# Fitting a helical minibinder to FruA

A protein surface that mixes hydrophobic side chains with exposed backbone and positive charges poses a chemical problem: a binder must cover the oily parts without stranding polar groups away from water. The site studied here was such a surface on FruA, the fructose-specific EIIABC component of a bacterial phosphotransferase system.

Target sequence: MEIKDVLDTKLMILDIKSQSKKEVVKELIKPLVKEGIVKNQDSFFETIMHRETLSTTGIGMGIAIPHGKSDMVTRPSIVFGKSKEGVDYEALDGEPSYIFFLIAVPEGSDNEHLKVLSQLSRKLMHEETRTKLMQATSEEEVIRVFD

Starting minibinder, 64 residues: QRRRRRIRRQIRRLLEEIAEASGLDVDEFEEDLENDGFSEEDLELARFLLYFLLNIIREFRSGR

Backbone model:
């Protein structure tokens, strides 16, 4: 399983309007609920926010990776989100976050979804990847960044 | 230059821990590190990403 095989144009928000950490997590969960991947929005929101209170997933350099493992999740999924204006996500470097990968994992998943996370990490360390994501204007363009 | 080498060592240690904790194959990531085109900031981002990946692996394995 590769990251390009997990990305779904229906799980992308190219113009996040939210301005706060809680709002952006709520916004990123909505496509998962719409597609039937997350059974209960409020339950999954609380799972992610509980994890965020332990330590932020605003890792810096404009990137955040909110994530949660829950029996409300029916299959491993990644939501891509982009904010042109930036979100105060309490990032480790004190800067706004612009690119979001929200990661949803079912209880009892095997390690296959972890390969996708490793591939994502590897891709994002390249400045070219980060630049292309910021410049992307369509969902298909986002997928092509990971080809 | 000295700082970049230290960051690379930290990354390799994290990759070893990820491989041990998860069984993931980290060879492609290690190959990327040998291709010396990354800035200090790129390497710091990679280190943070791997630190969070390791934490995710541990959380998902313990959150049963």
């Amino acid at each position: 399983m590769e990251i390009k095989d997990v990305l779904d144009t229906k799980l992308m928000i190219l113009d996040i309007k939210s301005q706060s950490k809680k709002e952006v997590v709520k916004e990123l969960i909505k496509p998962l609920v719409k597609e039937g991947i997350v059974k209960n929005q409020d339950s999954f929101f609380e799972t992610i926010m509980h994890r965020e209170t332990l330590s932020t997933t605003g890792i810096g350099m404009g990137i955040a990776i909110p994530h949660g493992k829950s029996d409300m999740v029916t299959r491993p999924s990644i939501v891509f989100g982009k904010s042109k204006e930036g979100v105060d996500y309490e990032a480790l470097d004190g800067e706004p976050s612009y690119i979001f990968f929200l990661i949803a994992v079912p209880e009892g998943s095997d390690n296959e979804h972890l390969k996708v996370l490793s591939q994502l990490s590897r891709k994002l360390m390249h400045e070219e990847t980060r630049t292309k994501l910021m410049q992307a204007t369509s969902e298909e363009e986002v997928i092509r960044v990971f080809d | 230059q000295r700082r970049r080498r230290r960051i690379r060592r930290q990354i390799r240690r994290l990759l070893e821990e990820i491989a041990e904790a998860s069984g993931l194959d980290v060879d492609e990531f290690e190959e990327d590190l040998e291709n010396d085109g990354f800035s200090e900031e790129d390497l710091e981002l990679a280190r943070f990403l791997l630190y969070f990946l390791l934490n995710i692996i541990r959380e998902f394995r313990s959150g049963r």

None of these binders was made or assayed; all structures and effects on binding were predictions. Each mutant was built from the running best, initially the starting design, and compared with it. All substitutions were in the binder.

## 1. E41V and L53T

With E41V and L53T, the design ranked about the same, and neither was kept. V41 only grazed target M61, against which glutamate had rested. T53 stayed against target L117 and traded contact with S118 for a hydrogen bond to S121, perhaps offsetting the lost packing.

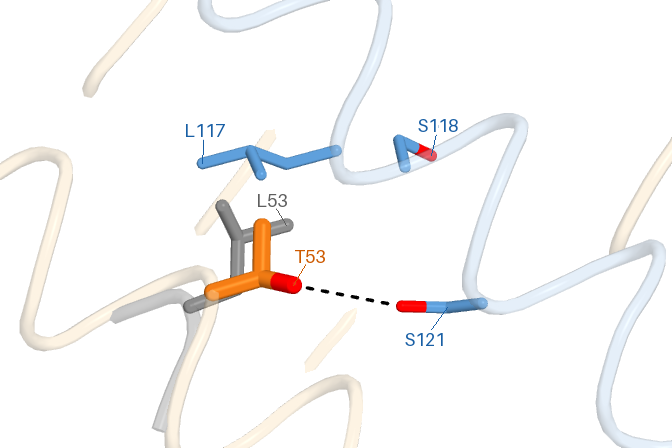
L53T is shown with target L117, S118 and S121, the old side chain in gray, the new in orange and target residues in blue. Throughout, dashed lines are the polar contacts of just the one model drawn; a bond that most other predictions lack is treated as absent in the text.

## 2. S22F and R64K

S22F and R64K left the ranking essentially unchanged and were dropped. Position 22 lost its backbone hydrogen bond to target N111, and the ring found no steady partner. Residue 64 remained peripheral, so neither position seemed important.

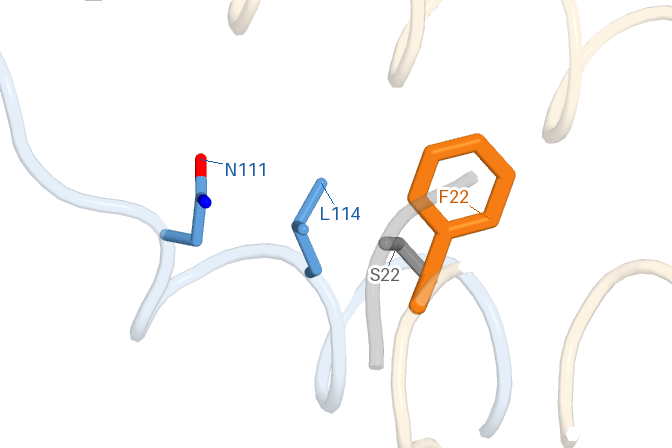
S22F is shown with target N111 and L114.

## 3. D32S and L53Y

The D32S, L53Y mutant ranked worse and was discarded. It could not be placed reliably on the target, leaving no new contacts to interpret. Serine could not preserve the salt bridge to target R122, and tyrosine may have been too bulky beside target L117 and S118.

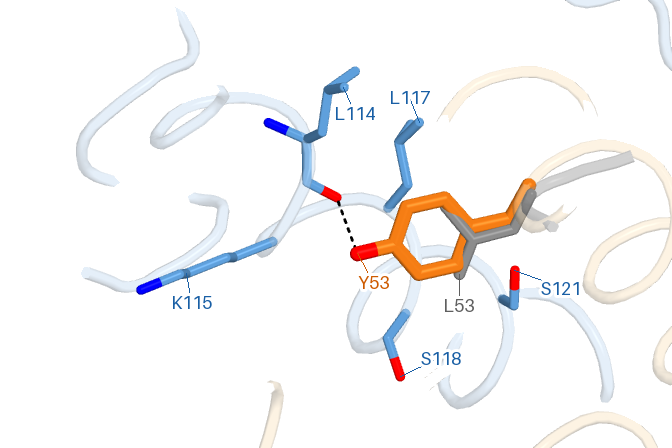
L53Y appears with target L114, K115, L117, S118 and S121.

## 4. L33A and I56N

L33A with I56N made binding less likely, by the model, and was rejected. Position 33 only brushed target M125 either way. N56 kept contact with target H67 but lost L117, while binder E59 lost its hydrogen bond to H67. A polar amide probably covered this spot less well than isoleucine.

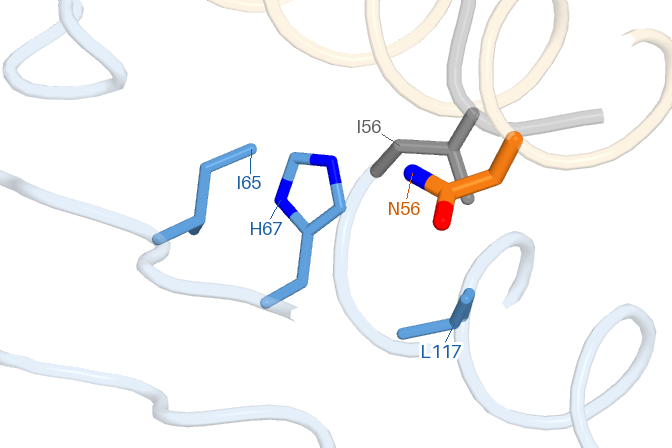
I56N is drawn with target I65, H67 and L117.

## 5. I56P and G63S

Combining I56P and G63S ranked far worse, so the starting design stood. No trustworthy binding arrangement emerged. G63 had lacked a steady partner, making proline the likelier cause: unable to donate a backbone hydrogen bond, it may have distorted the binder's third helix where I56 had met target H67 and L117.

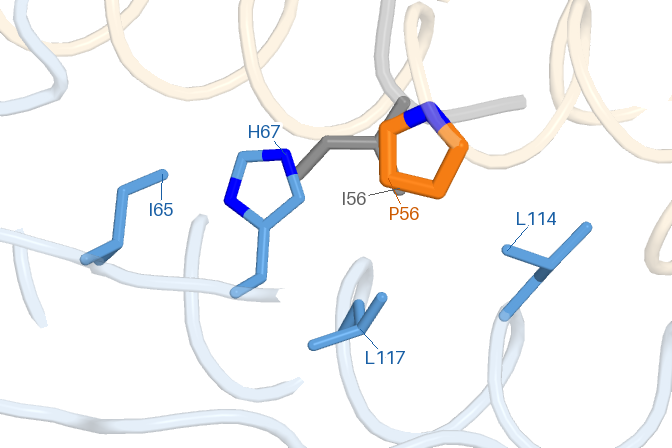
I56P appears with target I65, H67, L114 and L117.

## 6. I57M and R61E

I57M and R61E ranked level with the running best and were not adopted. Methionine lay against target L114 as isoleucine had, suggesting that either hydrophobic shape would serve. The charge reversal at 61 merely moved a glancing contact from target N111 to K69.

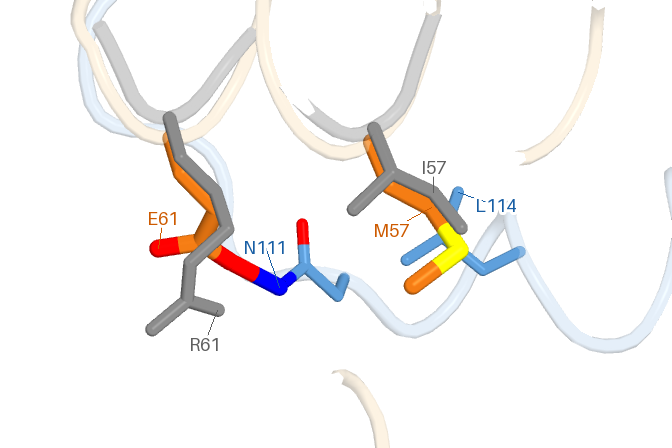
I57M and R61E are shown with target N111 and L114.

## 7. D42I and F52H

D42I plus F52H ranked worse and was set aside. I42 exchanged a salt bridge to target R130 for contact with M125. H52 still met target T57, I59 and I65 and added a hydrogen bond to the T56 backbone. That bond apparently did not repay the lost charge pair, the less hydrophobic ring, or both.

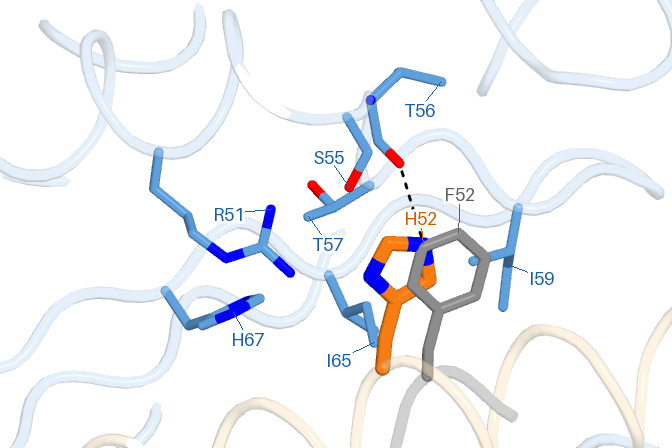
F52H is drawn with target residues including T56, T57, I59 and I65.

## 8. F48N and F52W

With F48N and F52W, the design ranked far better and became the running best. W52 retained target T57, I59 and I65, reached H67 and L117, and hydrogen-bonded to H67 and the I65 backbone. Tryptophan offers a broad ring with an NH donor, plausibly suiting this partly polar patch.

Where F48 had only skimmed target I59, N48 hydrogen-bonded to that residue's backbone and rested against target L92. Because the substitutions arrived together, their contributions could not be separated.

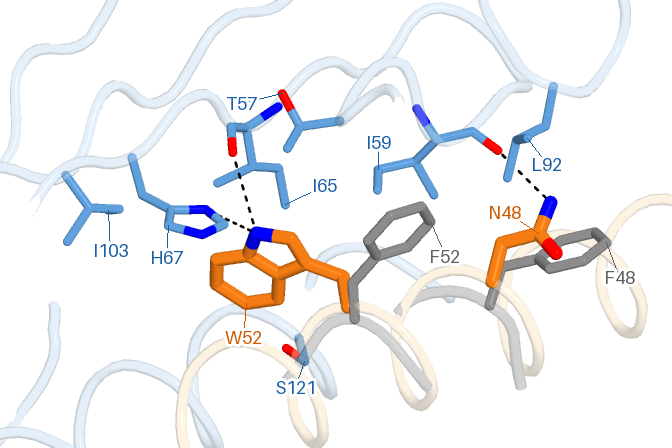
F52W and F48N appear with target residues including T57, I59, I65, H67 and L92.

## 9. A19R and W52R

A19R and W52R made the design far less likely to bind, by the model, and were discarded. Position 19 had no steady contact either way. R52 hydrogen-bonded to target S55 and the T56 backbone but lost T57, H67 and L117. A flexible, charged chain was probably a poor replacement for the flat ring.

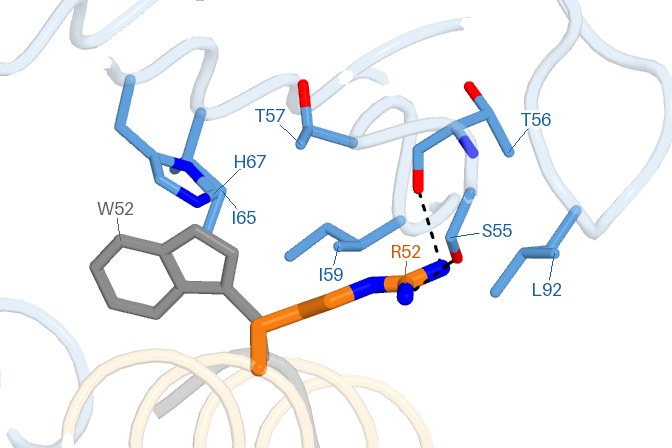
W52R is shown with target residues including S55, T56, I59 and I65.

## 10. N48L and L53F

The N48L, L53F mutant ranked far worse and was not kept. L48 lost the hydrogen bond to target I59 and contact with L92. F53 added target L114 to L117 and S118 but, like tyrosine earlier, may have been too large. Either substitution could have been responsible.

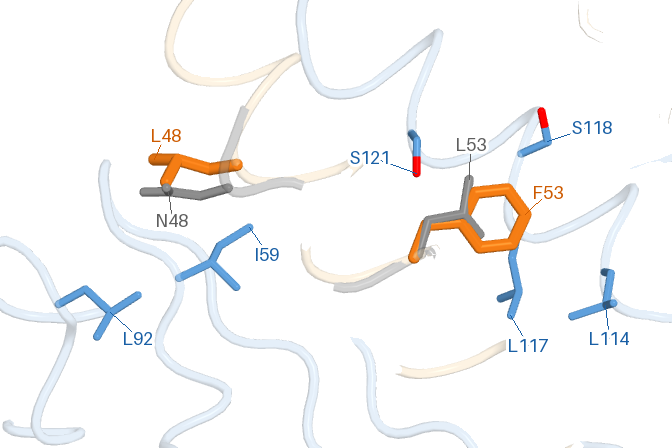
L53F and N48L appear with target residues including I59, L92, L114 and L117.

## 11. L53K and R61W

L53K together with R61W ranked far worse, leaving mutant 8 in place. W61 spread across target D110, N111, L114 and L117 and hydrogen-bonded to the S109 and D110 backbone. K53 bonded to target S118, but both it and binder W52 lost target L117. Those central losses may have outweighed the gains at the edge.

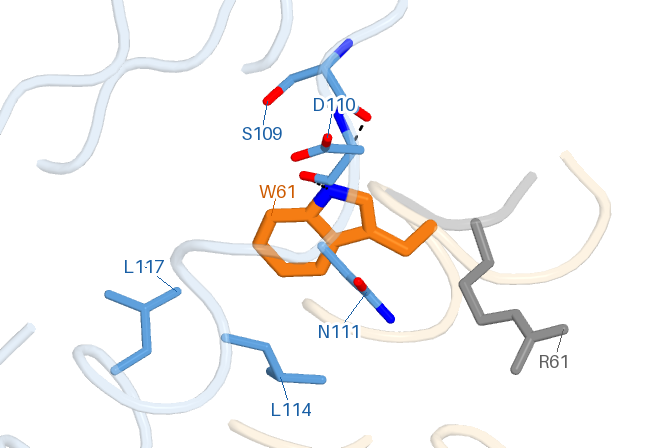
R61W is drawn with target S109, D110, N111, L114 and L117.

## 12. N48Y and N55E

N48Y and N55E made binding far less likely in the model and were rejected. E55 gained a salt bridge to target R51. However, Y48 lost the hydrogen bond to target I59, and binder W52 left target T57 and I59 while gaining I103. The larger neighbor may have displaced the tryptophan.

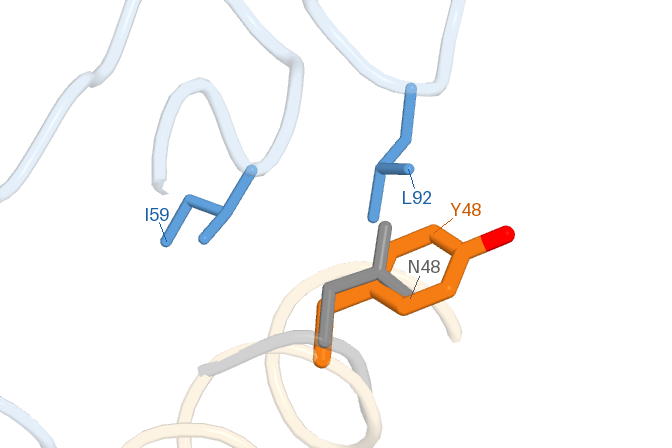
N48Y is shown with target I59 and L92.

## 13. L24F and L49E

Pairing L24F with L49E ranked far worse, and neither was retained. F24 kept target L114 and K115 and added N111. E49 met target I59 and S121 but lost L124 and M125. Stripping water from a carboxylate in such hydrophobic surroundings was the likely penalty.

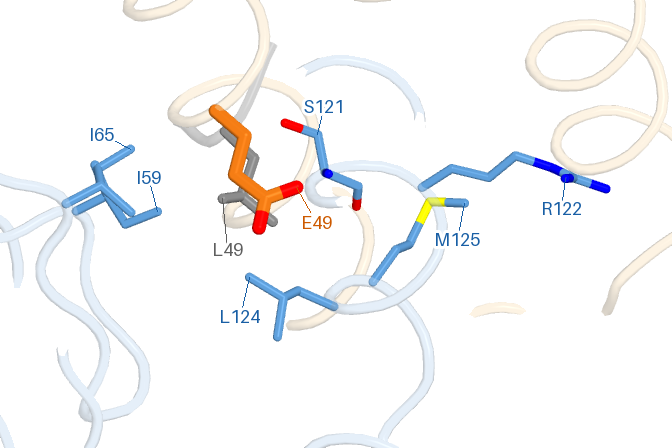
L49E appears with target residues including I59, S121, L124 and M125.

## 14. L33Y and R61Q

L33Y and R61Q made no clear difference to the ranking and were left behind. Y33 lost leucine's faint contact with target M125, and Q61 only skirted target N111 and L114. A new salt bridge from binder E31 to target R122 brought no evident net benefit.

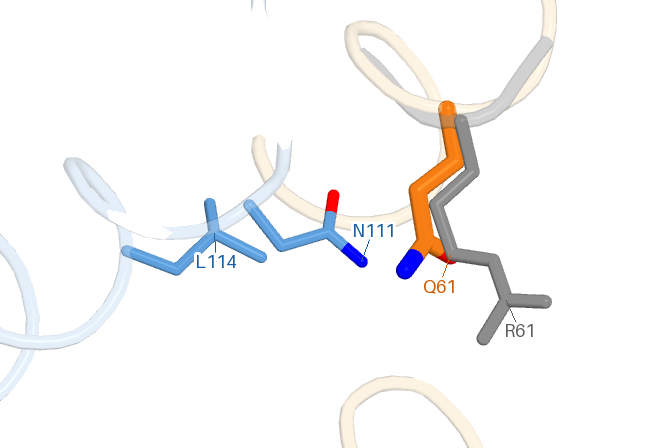
R61Q is drawn with target N111 and L114.

## 15. E28Q and W52Y

The E28Q, W52Y mutant ranked far worse and was dropped. Neutral Q28 still lay against target R122 but lost the salt bridge. Y52 kept only target T57 and I59, without tryptophan's hydrogen bonds. An aromatic ring alone seemed insufficient, although the missing charge could also have mattered.

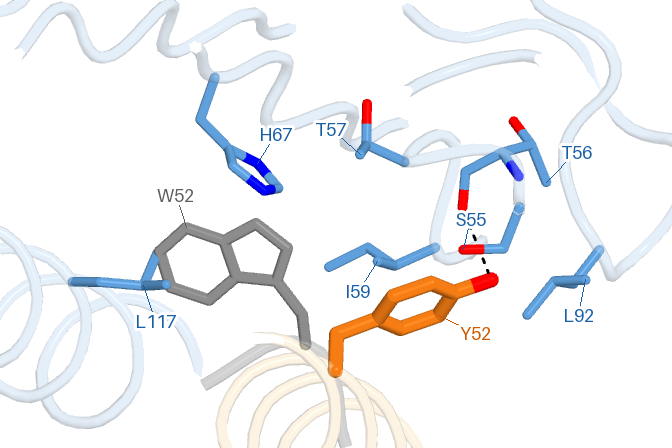
W52Y is shown with target residues including T57, I59, H67 and L117.

## 16. F29M and L45F

F29M with L45F ranked better and replaced mutant 8 as the running best. F45 kept target I59, M61 and R130 and added G60, I63 and M125, plausibly filling the space between a target loop and helix. M29 retained target R122 and M125 but released S118 and S121. Neither substitution was tried alone. The gain came even though binder N48 lost its hydrogen bond to target I59 and binder W52 lost target L117, so neither contact appeared indispensable.

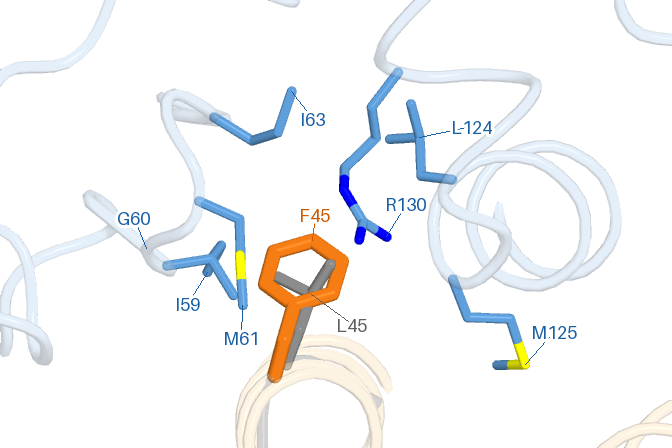
L45F appears with target residues including I59, G60, M61, I63, M125 and R130.

## 17. F45M and L49S

F45M and L49S left the design far less likely to bind, by the model, and were discarded. M45 lost target G60 and M125. S49 hydrogen-bonded to target S121 but gave up I59 and L124. Together, the smaller side chains probably left this hydrophobic region underfilled.

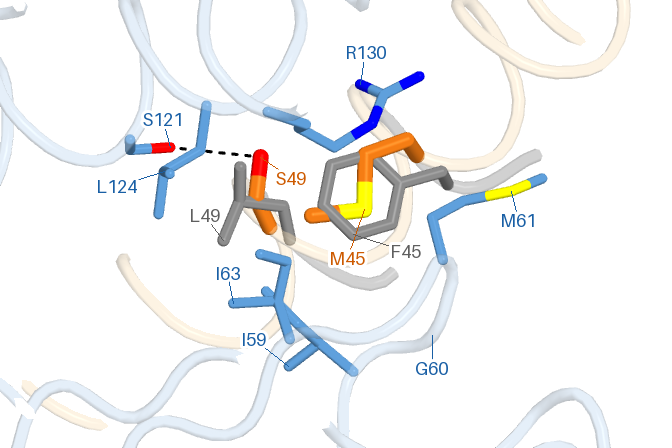
F45M and L49S are drawn with target residues including I59, G60, S121 and L124.

## 18. E28D and R61L

With E28D and R61L, the ranking held about steady, and the running best stayed. The shorter D28 preserved the salt bridge to target R122, suggesting that charge mattered more than length. L61 kept target L114 while losing N111.

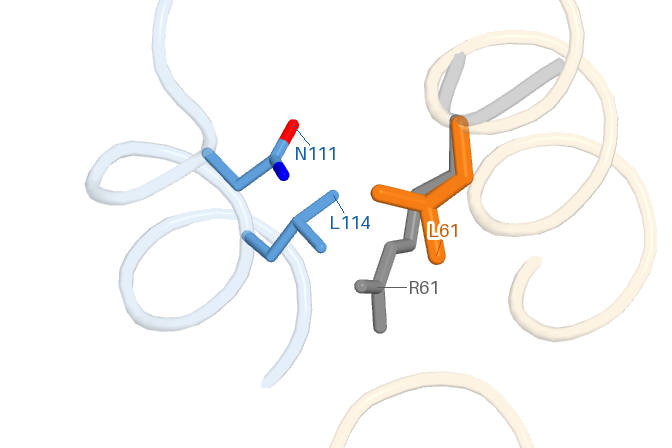
R61L is shown with target N111 and L114.

## What the predictions favored

Mutant 16 was the best overall, carrying F29M, L45F, F48N and F52W. It ranked far better than the start, with a confidently predicted interface.

Final sequence: QRRRRRIRRQIRRLLEEIAEASGLDVDEMEEDLENDGFSEEDLEFARNLLYWLLNIIREFRSGR

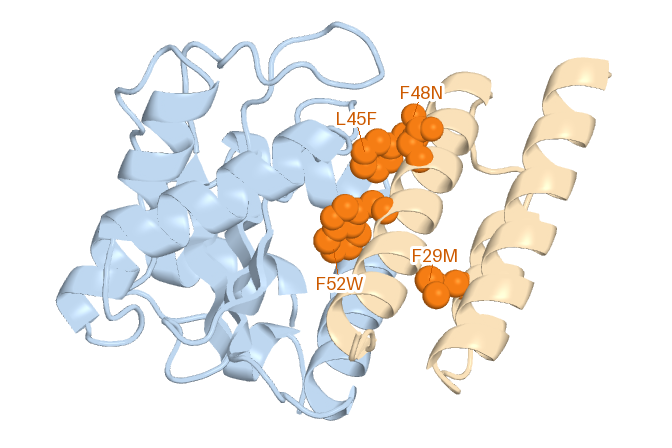
The final complex is shown with the target in pale blue, the binder in pale orange and side chains that differ from the start as orange spheres.

The predictions favored a hydrophobic face along the binder's third helix: phenylalanine at 45 between target M61 and M125, leucine at 49 against target I59 and L124, and tryptophan at 52, both covering and hydrogen-bonding to target I65 and H67. A small polar asparagine suited 48. Medium aliphatic side chains at 53, 56 and 57 covered target L114 and L117, while binder E59 and F60, never varied, extended the interface to target R51 and K69.

Around that face, the favored designs kept acids at 28, 32 and 42, opposite target R122 and R130. Position 61 tolerated several chemistries.

Since substitutions came in pairs, individual penalties remained inferences. Still, the predictions argued against replacing W52, placing leucine or tyrosine at 48, making 49 polar, putting an aromatic ring or lysine at 53, or introducing asparagine or proline at 56. Extra hydrogen bonds and salt bridges did not rescue mutants that disrupted the hydrophobic center.